Scientist: The target is a type III secretion system chaperone from Hydrogenophaga: MRPRNQPMTTSYPVDQWITELGRHYRIEQLRLNEQRILALAIGDGLSVHMQAIAATQTLVFYASVVVMSEPLTPGLLVAMLQANRFWYETGGATLSLDDQTPPRAILAQSFRFRDLDVPRLVEAFENFAGALQAMHEWLEPEVKVARPQADSPAFMQRA

The starting design is a 91-residue minibinder: DRFYRRTSRRQRRSVRRFLRRNKRRIYRALRKYINEDPNAEVDYFLRVRRLPDGSYEYTIVVVVALSNGQAVFLVVTIDEDEFRAAGLTDQ

This is the structural model for those sequences.
């Protein structure tokens, strides 16, 4: 039995924001589906998903960066934690692993509806897509190289 | 704000040259989509954002509208020195 009189999303025009995101890029009919999800294709086979969550009043961006087919070494895990530091390298997003076998590297970022409007949505999408492309390029097995040693950001001490 | 404008014809040539020389993976992806869909339409957008230190950050968004109705996004963020070196400034 579905309650007719209990709308879950009354304060924010999220669907209009998504429509206007599309209009910004001259794309007609950009909309959230029935599960409140939109998927936008990014080059190299990547996709940005946006999901509106009424319960938390948030728009969540998430994406699969890569399947981690190689064994997860301590060095790789340390590097992924270091990439999250101050969210500088991830552009505000969190880089993590899911619980699959083999795991996927996941990039995710949450935005409260109260903090969004169309210009902020456009900027958030572009920043997240750029970060996704950067993380994919870093973690892609073919381009993987040894992590640079010892050349730390200036605020880290070498002692 | 006004920083989300479609690029001019001169800027499009400069963007393609910059991507080819400096962002080779992104340029290769763009070429692939165009080669696979001769009717694809390619638009270029620029966003300019003022950073807290007073400098500017530039984001190039390439949108490939495929003939099947789908769109693919290629996103590049560069600093002001890269932007100027690429010849993307309005004279």
């Amino acid at each position: 039995m579905r309650p007719r009189n209990q709308p879950m999303t009354t304060s924010y025009p999220v669907d209009q924001w998504i429509t206007e995101l599309g209009r910004h890029y001259r794309i007609e009919q950009l909309r959230l589906n029935e599960q409140r999800i939109l998927a936008l294709a990014i080059g190299d086979g990547l996709s940005v998903h946006m999901q509106a969550i009424a319960a938390t009043q948030t728009l969540v961006f998430y994406a699969s960066v890569v399947v981690m087919s190689e064994p997860l070494t301590p060095g790789l895990l340390v590097a992924m934690l270091q990439a999250n530091r101050f969210w500088y390298e991830t552009g505000g997003a969190t880089l993590s692993l899911d619980d699959q076998t083999p795991p996927r590297a996941i990039l995710a970022q949450s935005f409260r509806f109260r903090d969004l409007d169309v210009p902020r949505l456009v900027e958030a999408f572009e920043n997240f897509a750029g970060a996704l492309q950067a993380m994919h390029e870093w973690l892609e097995p073919e381009v993987k190289v040894a992590r640079p040693q010892a050349d730390s950001p200036a605020f880290m001490q070498r002692a | 704000d006004r920083f989300y404008r479609r690029t001019s014809r001169r800027q499009r040539r400069s963007v393609r040259r910059f991507l080819r020389r400096n962002k080779r993976r992104i340029y290769r992806a763009l070429r692939k989509y165009i080669n696979e869909d001769p009717n694809a339409e390619v638009d270029y957008f620029l966003r300019v954002r003022r950073l807290p230190d007073g400098s500017y950050e530039y984001t190039i968004v390439v949108v490939v509208a495929l003939s099947n109705g789908q769109a693919v996004f290629l996103v590049v963020t560069i600093d002001e020195d890269e932007f100027r070196a690429a010849g993307l400034t309005d004279q």

Where do they meet?

Colleague: The structures and binding outcomes here all come from computation, with nothing measured. The binder's third strand pairs with the target's backbone at A41 and G43. Binder side chains cover a largely hydrophobic patch formed by target Y25, I27, L40 and F125, while binder arginines reach the acidic E123 and E126 on a target helix.

Scientist: We compare each candidate with the parent sequence, the best design so far. What does Y4→M do?

Colleague: Binder Y4 lies in a loop, against target H24 and V122. The swap is predicted to be tolerated, and the parent sequence stays. The pose shifts and methionine finds no steady partner, suggesting that those contacts contribute little.

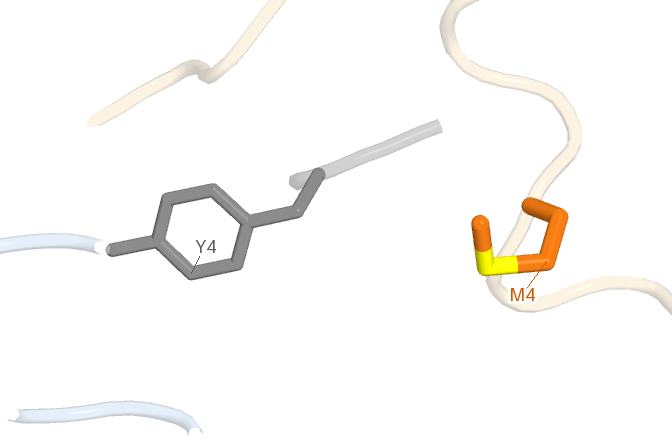
Y4→M with the old binder laid onto the new pose and no target residue near enough to draw; close-ups show old side chains in gray, new ones in orange and target residues in blue. Throughout, dashed lines are the polar contacts of just the one model drawn; only those that persist from model to model count as bonds in the text.

Scientist: And F73→Y, in the binder's third strand?

Colleague: F73 nestles among target Y25, I27, L40 and F125, and its backbone hydrogen-bonds to A41 and G43. Predicted affinity decreases sharply, so the swap is dropped. No reliable binding arrangement emerges. Tyrosine adds only a hydroxyl, which this greasy pocket may have neither the room nor a polar partner to accommodate.

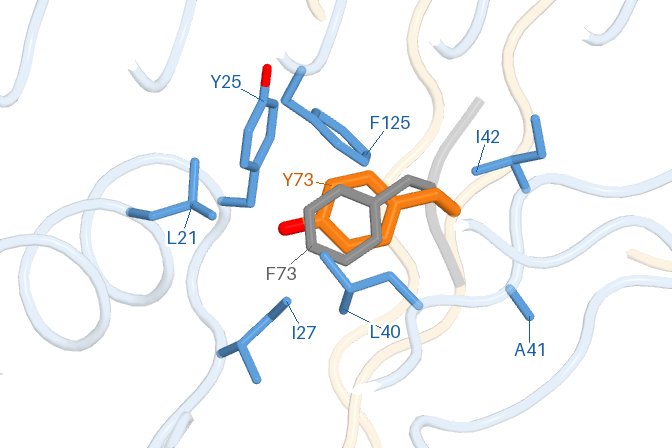
F73→Y with target L21, Y25, I27, L40, A41, I42 and F125.

Scientist: What about R6→P/F73→L?

Colleague: Binder R6, in a loop, rests against target R26 despite their like charges, and F73 fills the hydrophobic pocket. The pair is computed to be highly unfavorable and is discarded. The binder's placement becomes uncertain. Leucine may underfill the pocket, or proline may constrain the loop; this candidate cannot separate the two.

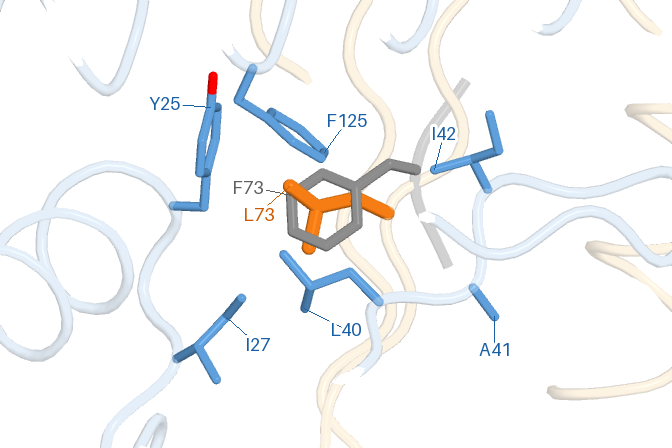
F73→L with target Y25, I27, L40, A41, I42 and F125.

Scientist: How does Y33→H/F73→M fare?

Colleague: Y33, on the binder's first helix, leans on target G43, while F73 holds its ring between Y25 and F125. This combination is predicted to be severely damaging, and we leave it behind. There is no dependable complex to inspect. Both swaps remove hydrophobic surface, so either could be responsible.

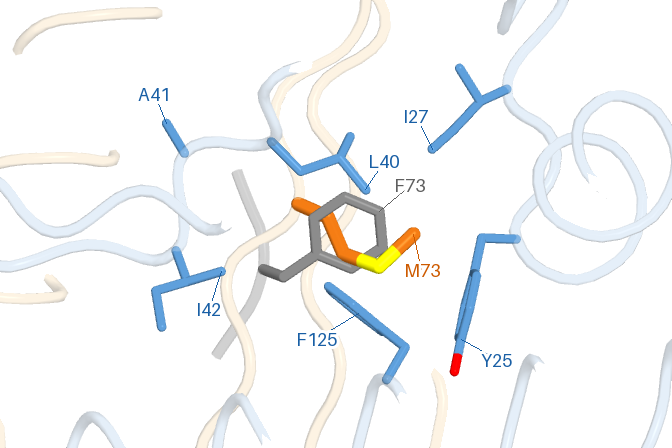
F73→M with target Y25, I27, L40, A41, I42 and F125.

Scientist: Suppose the binder's second strand gets V63→A.

Colleague: V63 touches target Y25. Predicted affinity is essentially unchanged, so the parent sequence keeps valine. Alanine still reaches Y25, and binder R25 picks up a contact with target D44. Valine's extra bulk appears dispensable here.

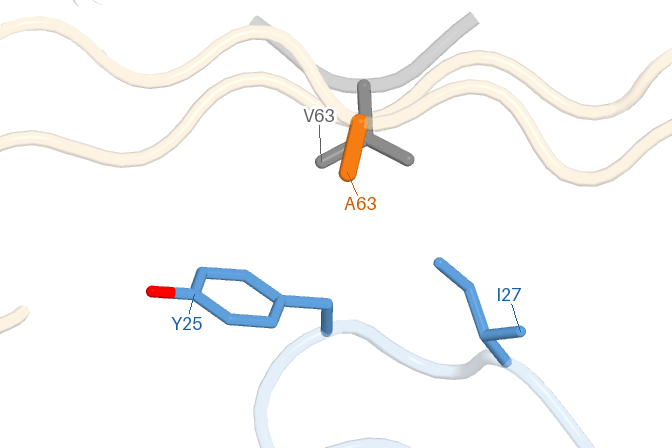
V63→A with target Y25 and I27.

Scientist: What happens with Y4→F?

Colleague: This takes the hydroxyl off the ring beside target H24 and V122. The change is computed to be neutral and is not adopted. Phenylalanine keeps both contacts in a shifted pose, so the hydroxyl seems to matter little.

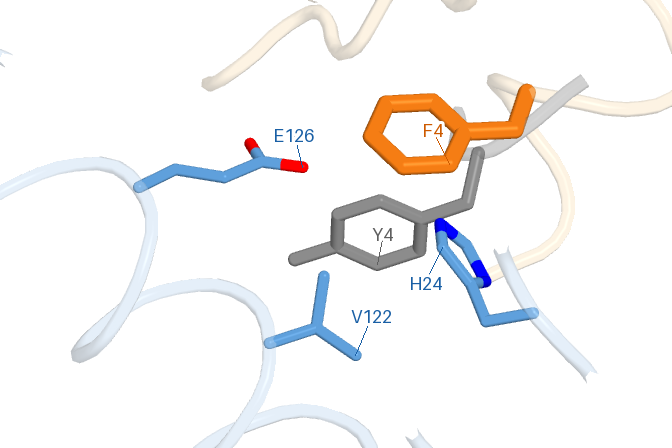
Y4→F with target H24, V122 and E126, the old binder laid onto the new pose.

Scientist: And R49→P, in the binder's first strand?

Colleague: R49 forms a salt bridge with target E123. Predicted affinity falls steeply, and arginine stays. The binder no longer has a well-defined position on the target. Besides removing the charge, proline lacks a backbone amide hydrogen and fits strands poorly, so the cause could be the fold as much as the salt bridge.

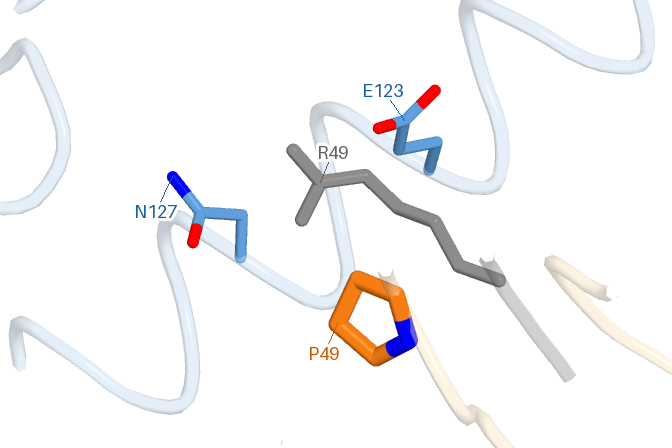
R49→P with target E123 and N127.

Scientist: Consider E41→D/F73→L.

Colleague: Binder E41, in the first strand, has no lasting contact with the target, whereas F73 sits in the pocket. The result is computed to be strongly unfavorable, and neither swap is kept. No trustworthy arrangement is found. I suspect the leucine, since both candidates carrying it fare badly, but it has not appeared alone.

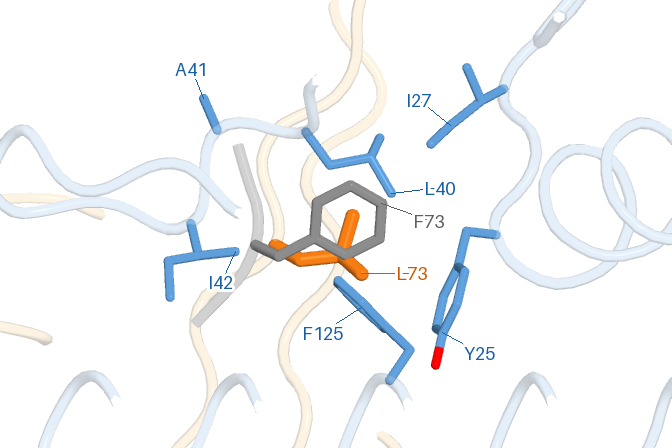
F73→L beside target Y25, I27, L40, A41, I42 and F125.

Scientist: What of D43→Y/V61→S?

Colleague: Binder D43, in the first strand, only grazes target R26. V61, in the second, lies against Y25 and E126. Together the swaps are predicted to be very damaging and are set aside. The interface is too uncertain to read. Serine puts a polar group where valine covers a ring, and tyrosine removes a negative charge near an arginine; either might be costly.

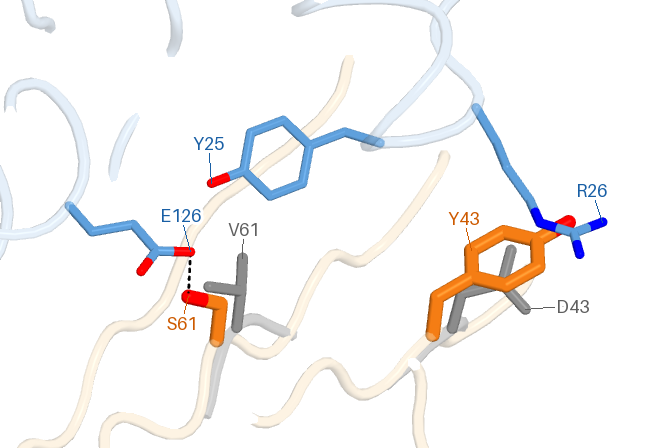
D43→Y/V61→S with target Y25, R26 and E126.

Scientist: How about Y4→L?

Colleague: Leucine replaces the ring that meets target H24 and V122. It is predicted to be tolerated, with no gain to carry forward. L4 has no stable contact, and the pose shifts. Binder R6 leaves target R26, binder D43 forms a salt bridge with that arginine, and binder A29 gains a backbone hydrogen bond to target D44. Evidently contacts can rearrange without a net predicted benefit.

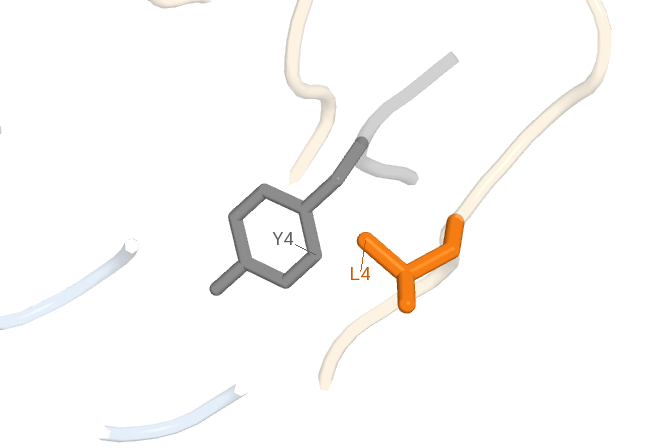
Y4→L with the old binder laid onto the new pose and no target residue close enough to draw.

Scientist: And F73→M by itself?

Colleague: The ring among target Y25, I27, L40 and F125 becomes a flexible chain. Predicted affinity decreases drastically, so phenylalanine remains. Again there is no credible docking arrangement. Methionine alone could thus account for the Y33→H/F73→M result, and being hydrophobic is apparently not enough for this pocket.

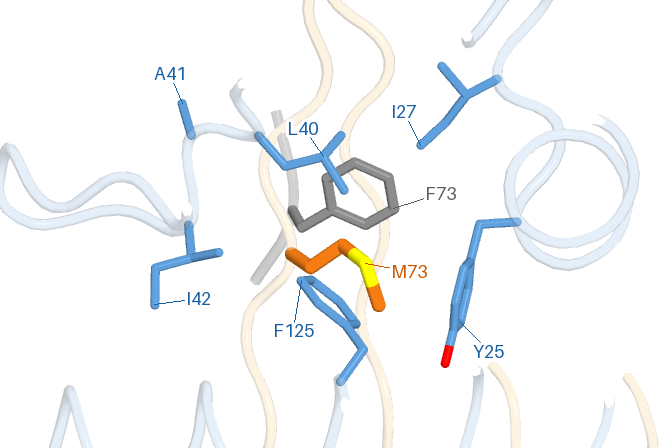
F73→M beside target Y25, I27, L40, A41, I42 and F125.

Scientist: Take Y4→K/R47→V.

Colleague: Y4 touches target H24 and V122. R47, in the binder's first strand, makes a salt bridge with E126 and a hydrogen bond to N127. This candidate is computed to be deeply unfavorable and goes no further. Its placement is unresolved. Position 4 has accepted other swaps, so losing arginine's reach and charge is the likelier cause, though lysine's part is not isolated.

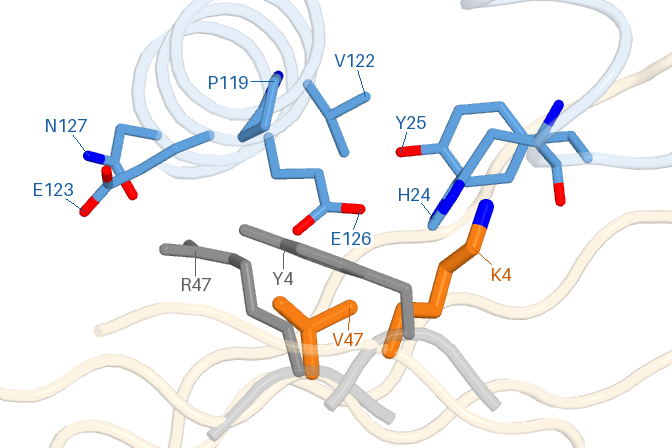
Y4→K/R47→V laid onto the earlier design's pose, with target H24, Y25, P119, V122, E123, E126 and N127.

Scientist: What does A65→Y/L74→R do?

Colleague: A65, in the binder's second strand, has no regular partner on the target. L74, in the third, just brushes G43 and Q133. Predicted affinity increases, and this becomes the parent sequence. Y65 hydrogen-bonds to the backbone of target Y25 and lies against R26. R74 forms salt bridges with target D44 and E137 and rests on Q133. As the pose shifts, binder D43 pairs with target R26, R6 moves away from that like charge, F73 reaches I42, and V63 loses Y25. Both longer side chains seem to find polar partners the old ones could not use, so I cannot credit either alone.

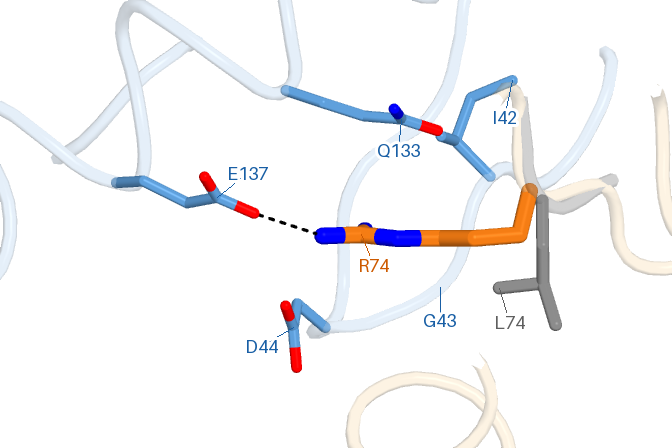
L74→R with target I42, G43, D44, Q133 and E137.

Scientist: On that parent sequence, how does R49→K/F73→I behave?

Colleague: R49 now has only a glancing contact with target E123, and F73 touches Y25, I27, L40, I42 and F125. The pair is predicted to be damaging and is not retained. K49 makes a salt bridge with E123, as does binder R2. However, I73 misses Y25 and I42, and binder R74 loses its bridge to E137. A less completely filled pocket may outweigh the new charge pairs, although the swaps are not separated.

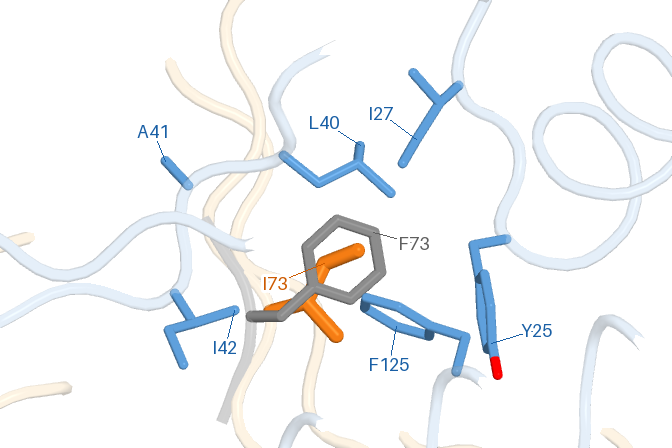
F73→I with target Y25, I27, L40, A41, I42 and F125.

Scientist: And Y4→G/F45→L?

Colleague: Y4 now touches target H24 and hydrogen-bonds to E126. F45, in the binder's first strand, sits against Y25. Predicted affinity holds about level, so the parent sequence stands. G4 has no steady contact, while L45 meets both H24 and Y25. Binder E41 gains a salt bridge with target R26, and V61 slips off Y25. Position 45 apparently can manage with a hydrophobic side chain that has no ring.

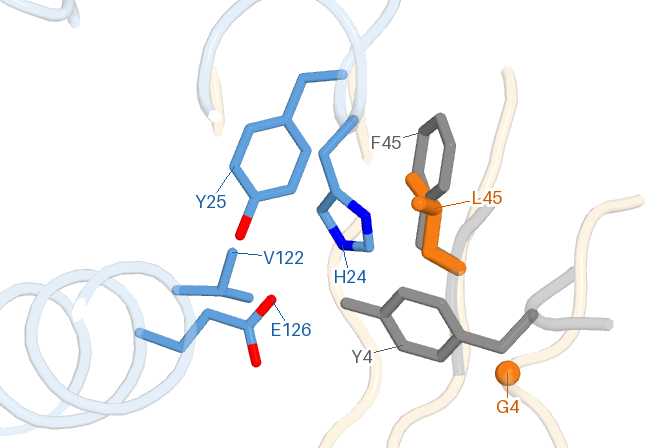
Y4→G/F45→L with target H24, Y25, V122 and E126.

Scientist: What about F45→H/A71→E?

Colleague: F45 covers target Y25, and A71, in the binder's third strand, contacts I27. These swaps are computed to be very unfavorable, and both are dropped. No convincing complex forms. Each brings polarity to a hydrophobic contact, and a charge against I27 could be especially costly, but their shares are unknown.

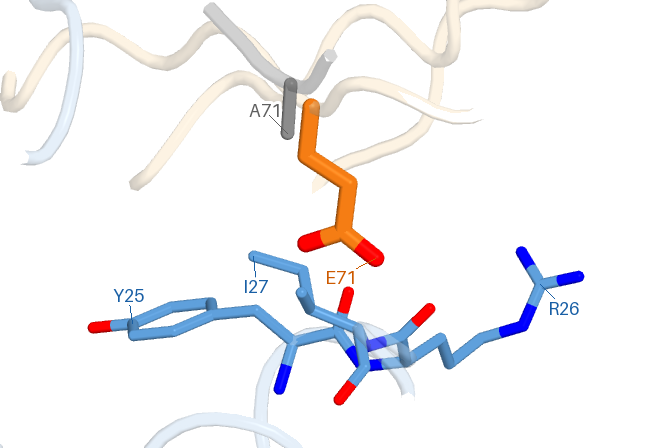
F45→H/A71→E laid onto the earlier design's pose, with target Y25, R26 and I27.

Scientist: How does F73→L do alone?

Colleague: In this parent sequence, F73 spans the pocket and its backbone bonds to target A41. Predicted affinity decreases greatly, and the swap is rejected. Leucine keeps Y25 and F125 but loses I27, L40, I42 and the backbone bond. New contacts from binder V63 and R74 do not make up for that. Phenylalanine's flat ring probably both fills the pocket and seats the strand for pairing.

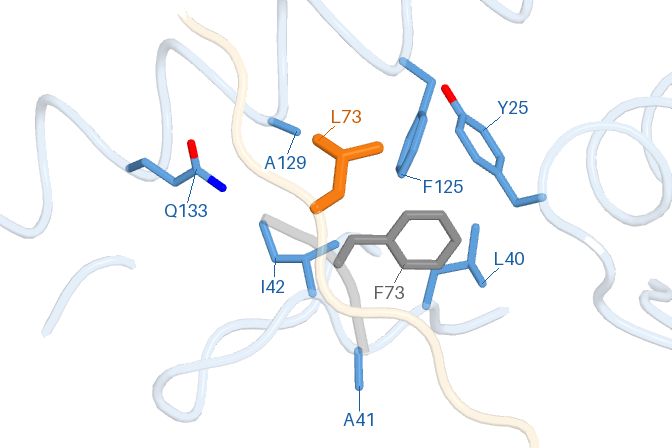
F73→L with target Y25, L40, A41, I42, F125, A129 and Q133.

Scientist: And A29→P, in the binder's first helix?

Colleague: A29 rests against target D44. The swap is predicted to be advantageous and joins the parent sequence. P29 touches both G43 and D44 and makes a backbone hydrogen bond with D44. Binder F73 regains its backbone bond to G43, and V72 takes over its contact with I42, while R74 gives up its salt bridge to D44. Proline often disrupts helices, but here its rigid ring may fit the target's loop and position the backbone for bonding.

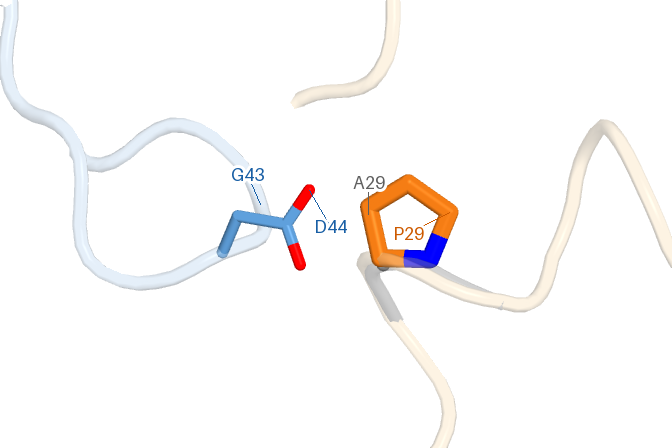
A29→P with target G43 and D44.

Scientist: Which design comes out best overall?

Colleague: The one carrying A29→P/A65→Y/L74→R: DRFYRRTSRRQRRSVRRFLRRNKRRIYRPLRKYINEDPNAEVDYFLRVRRLPDGSYEYTIVVVVYLSNGQAVFRVVTIDEDEFRAAGLTDQ

Its predicted affinity is far higher than the starting design's, and its interface is modelled with confidence.

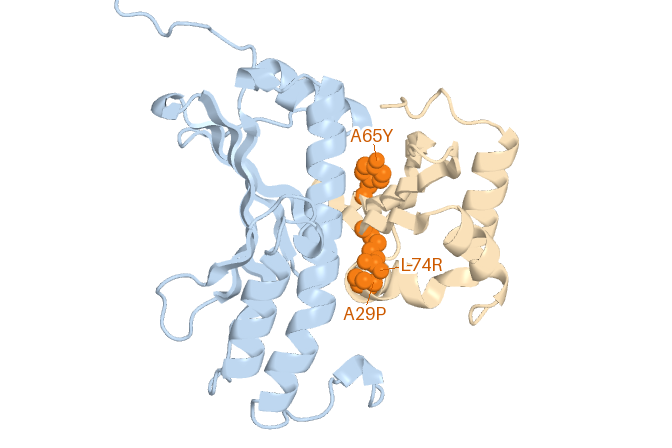
The final complex, with the target in pale blue, the binder in pale orange and side chains that differ from the start as orange spheres.

Scientist: So what does this target want from a binder?

Colleague: The predictions favor a strand paired with target A41 and G43, with phenylalanine at binder position 73 filling the pocket of Y25, I27, L40 and F125. Around it they favor hydrophobic side chains at 45, 61, 71, 72 and 75, though the evidence there comes from paired swaps or contacts alone.

At the rim, they favor complementary charges: binder R47 with target E123 and E126, R74 with E137, R28 with D44, and D43 with R26. Binder Y65 reaches the backbone of target Y25, and P29 fits against G43 and D44. Position 4 is permissive, and 63 accepts alanine.

They argue against tyrosine, methionine or leucine at 73 and proline at 49. Less certainly, they also discourage isoleucine at 73, losing R47, and placing polar groups against target Y25 and I27.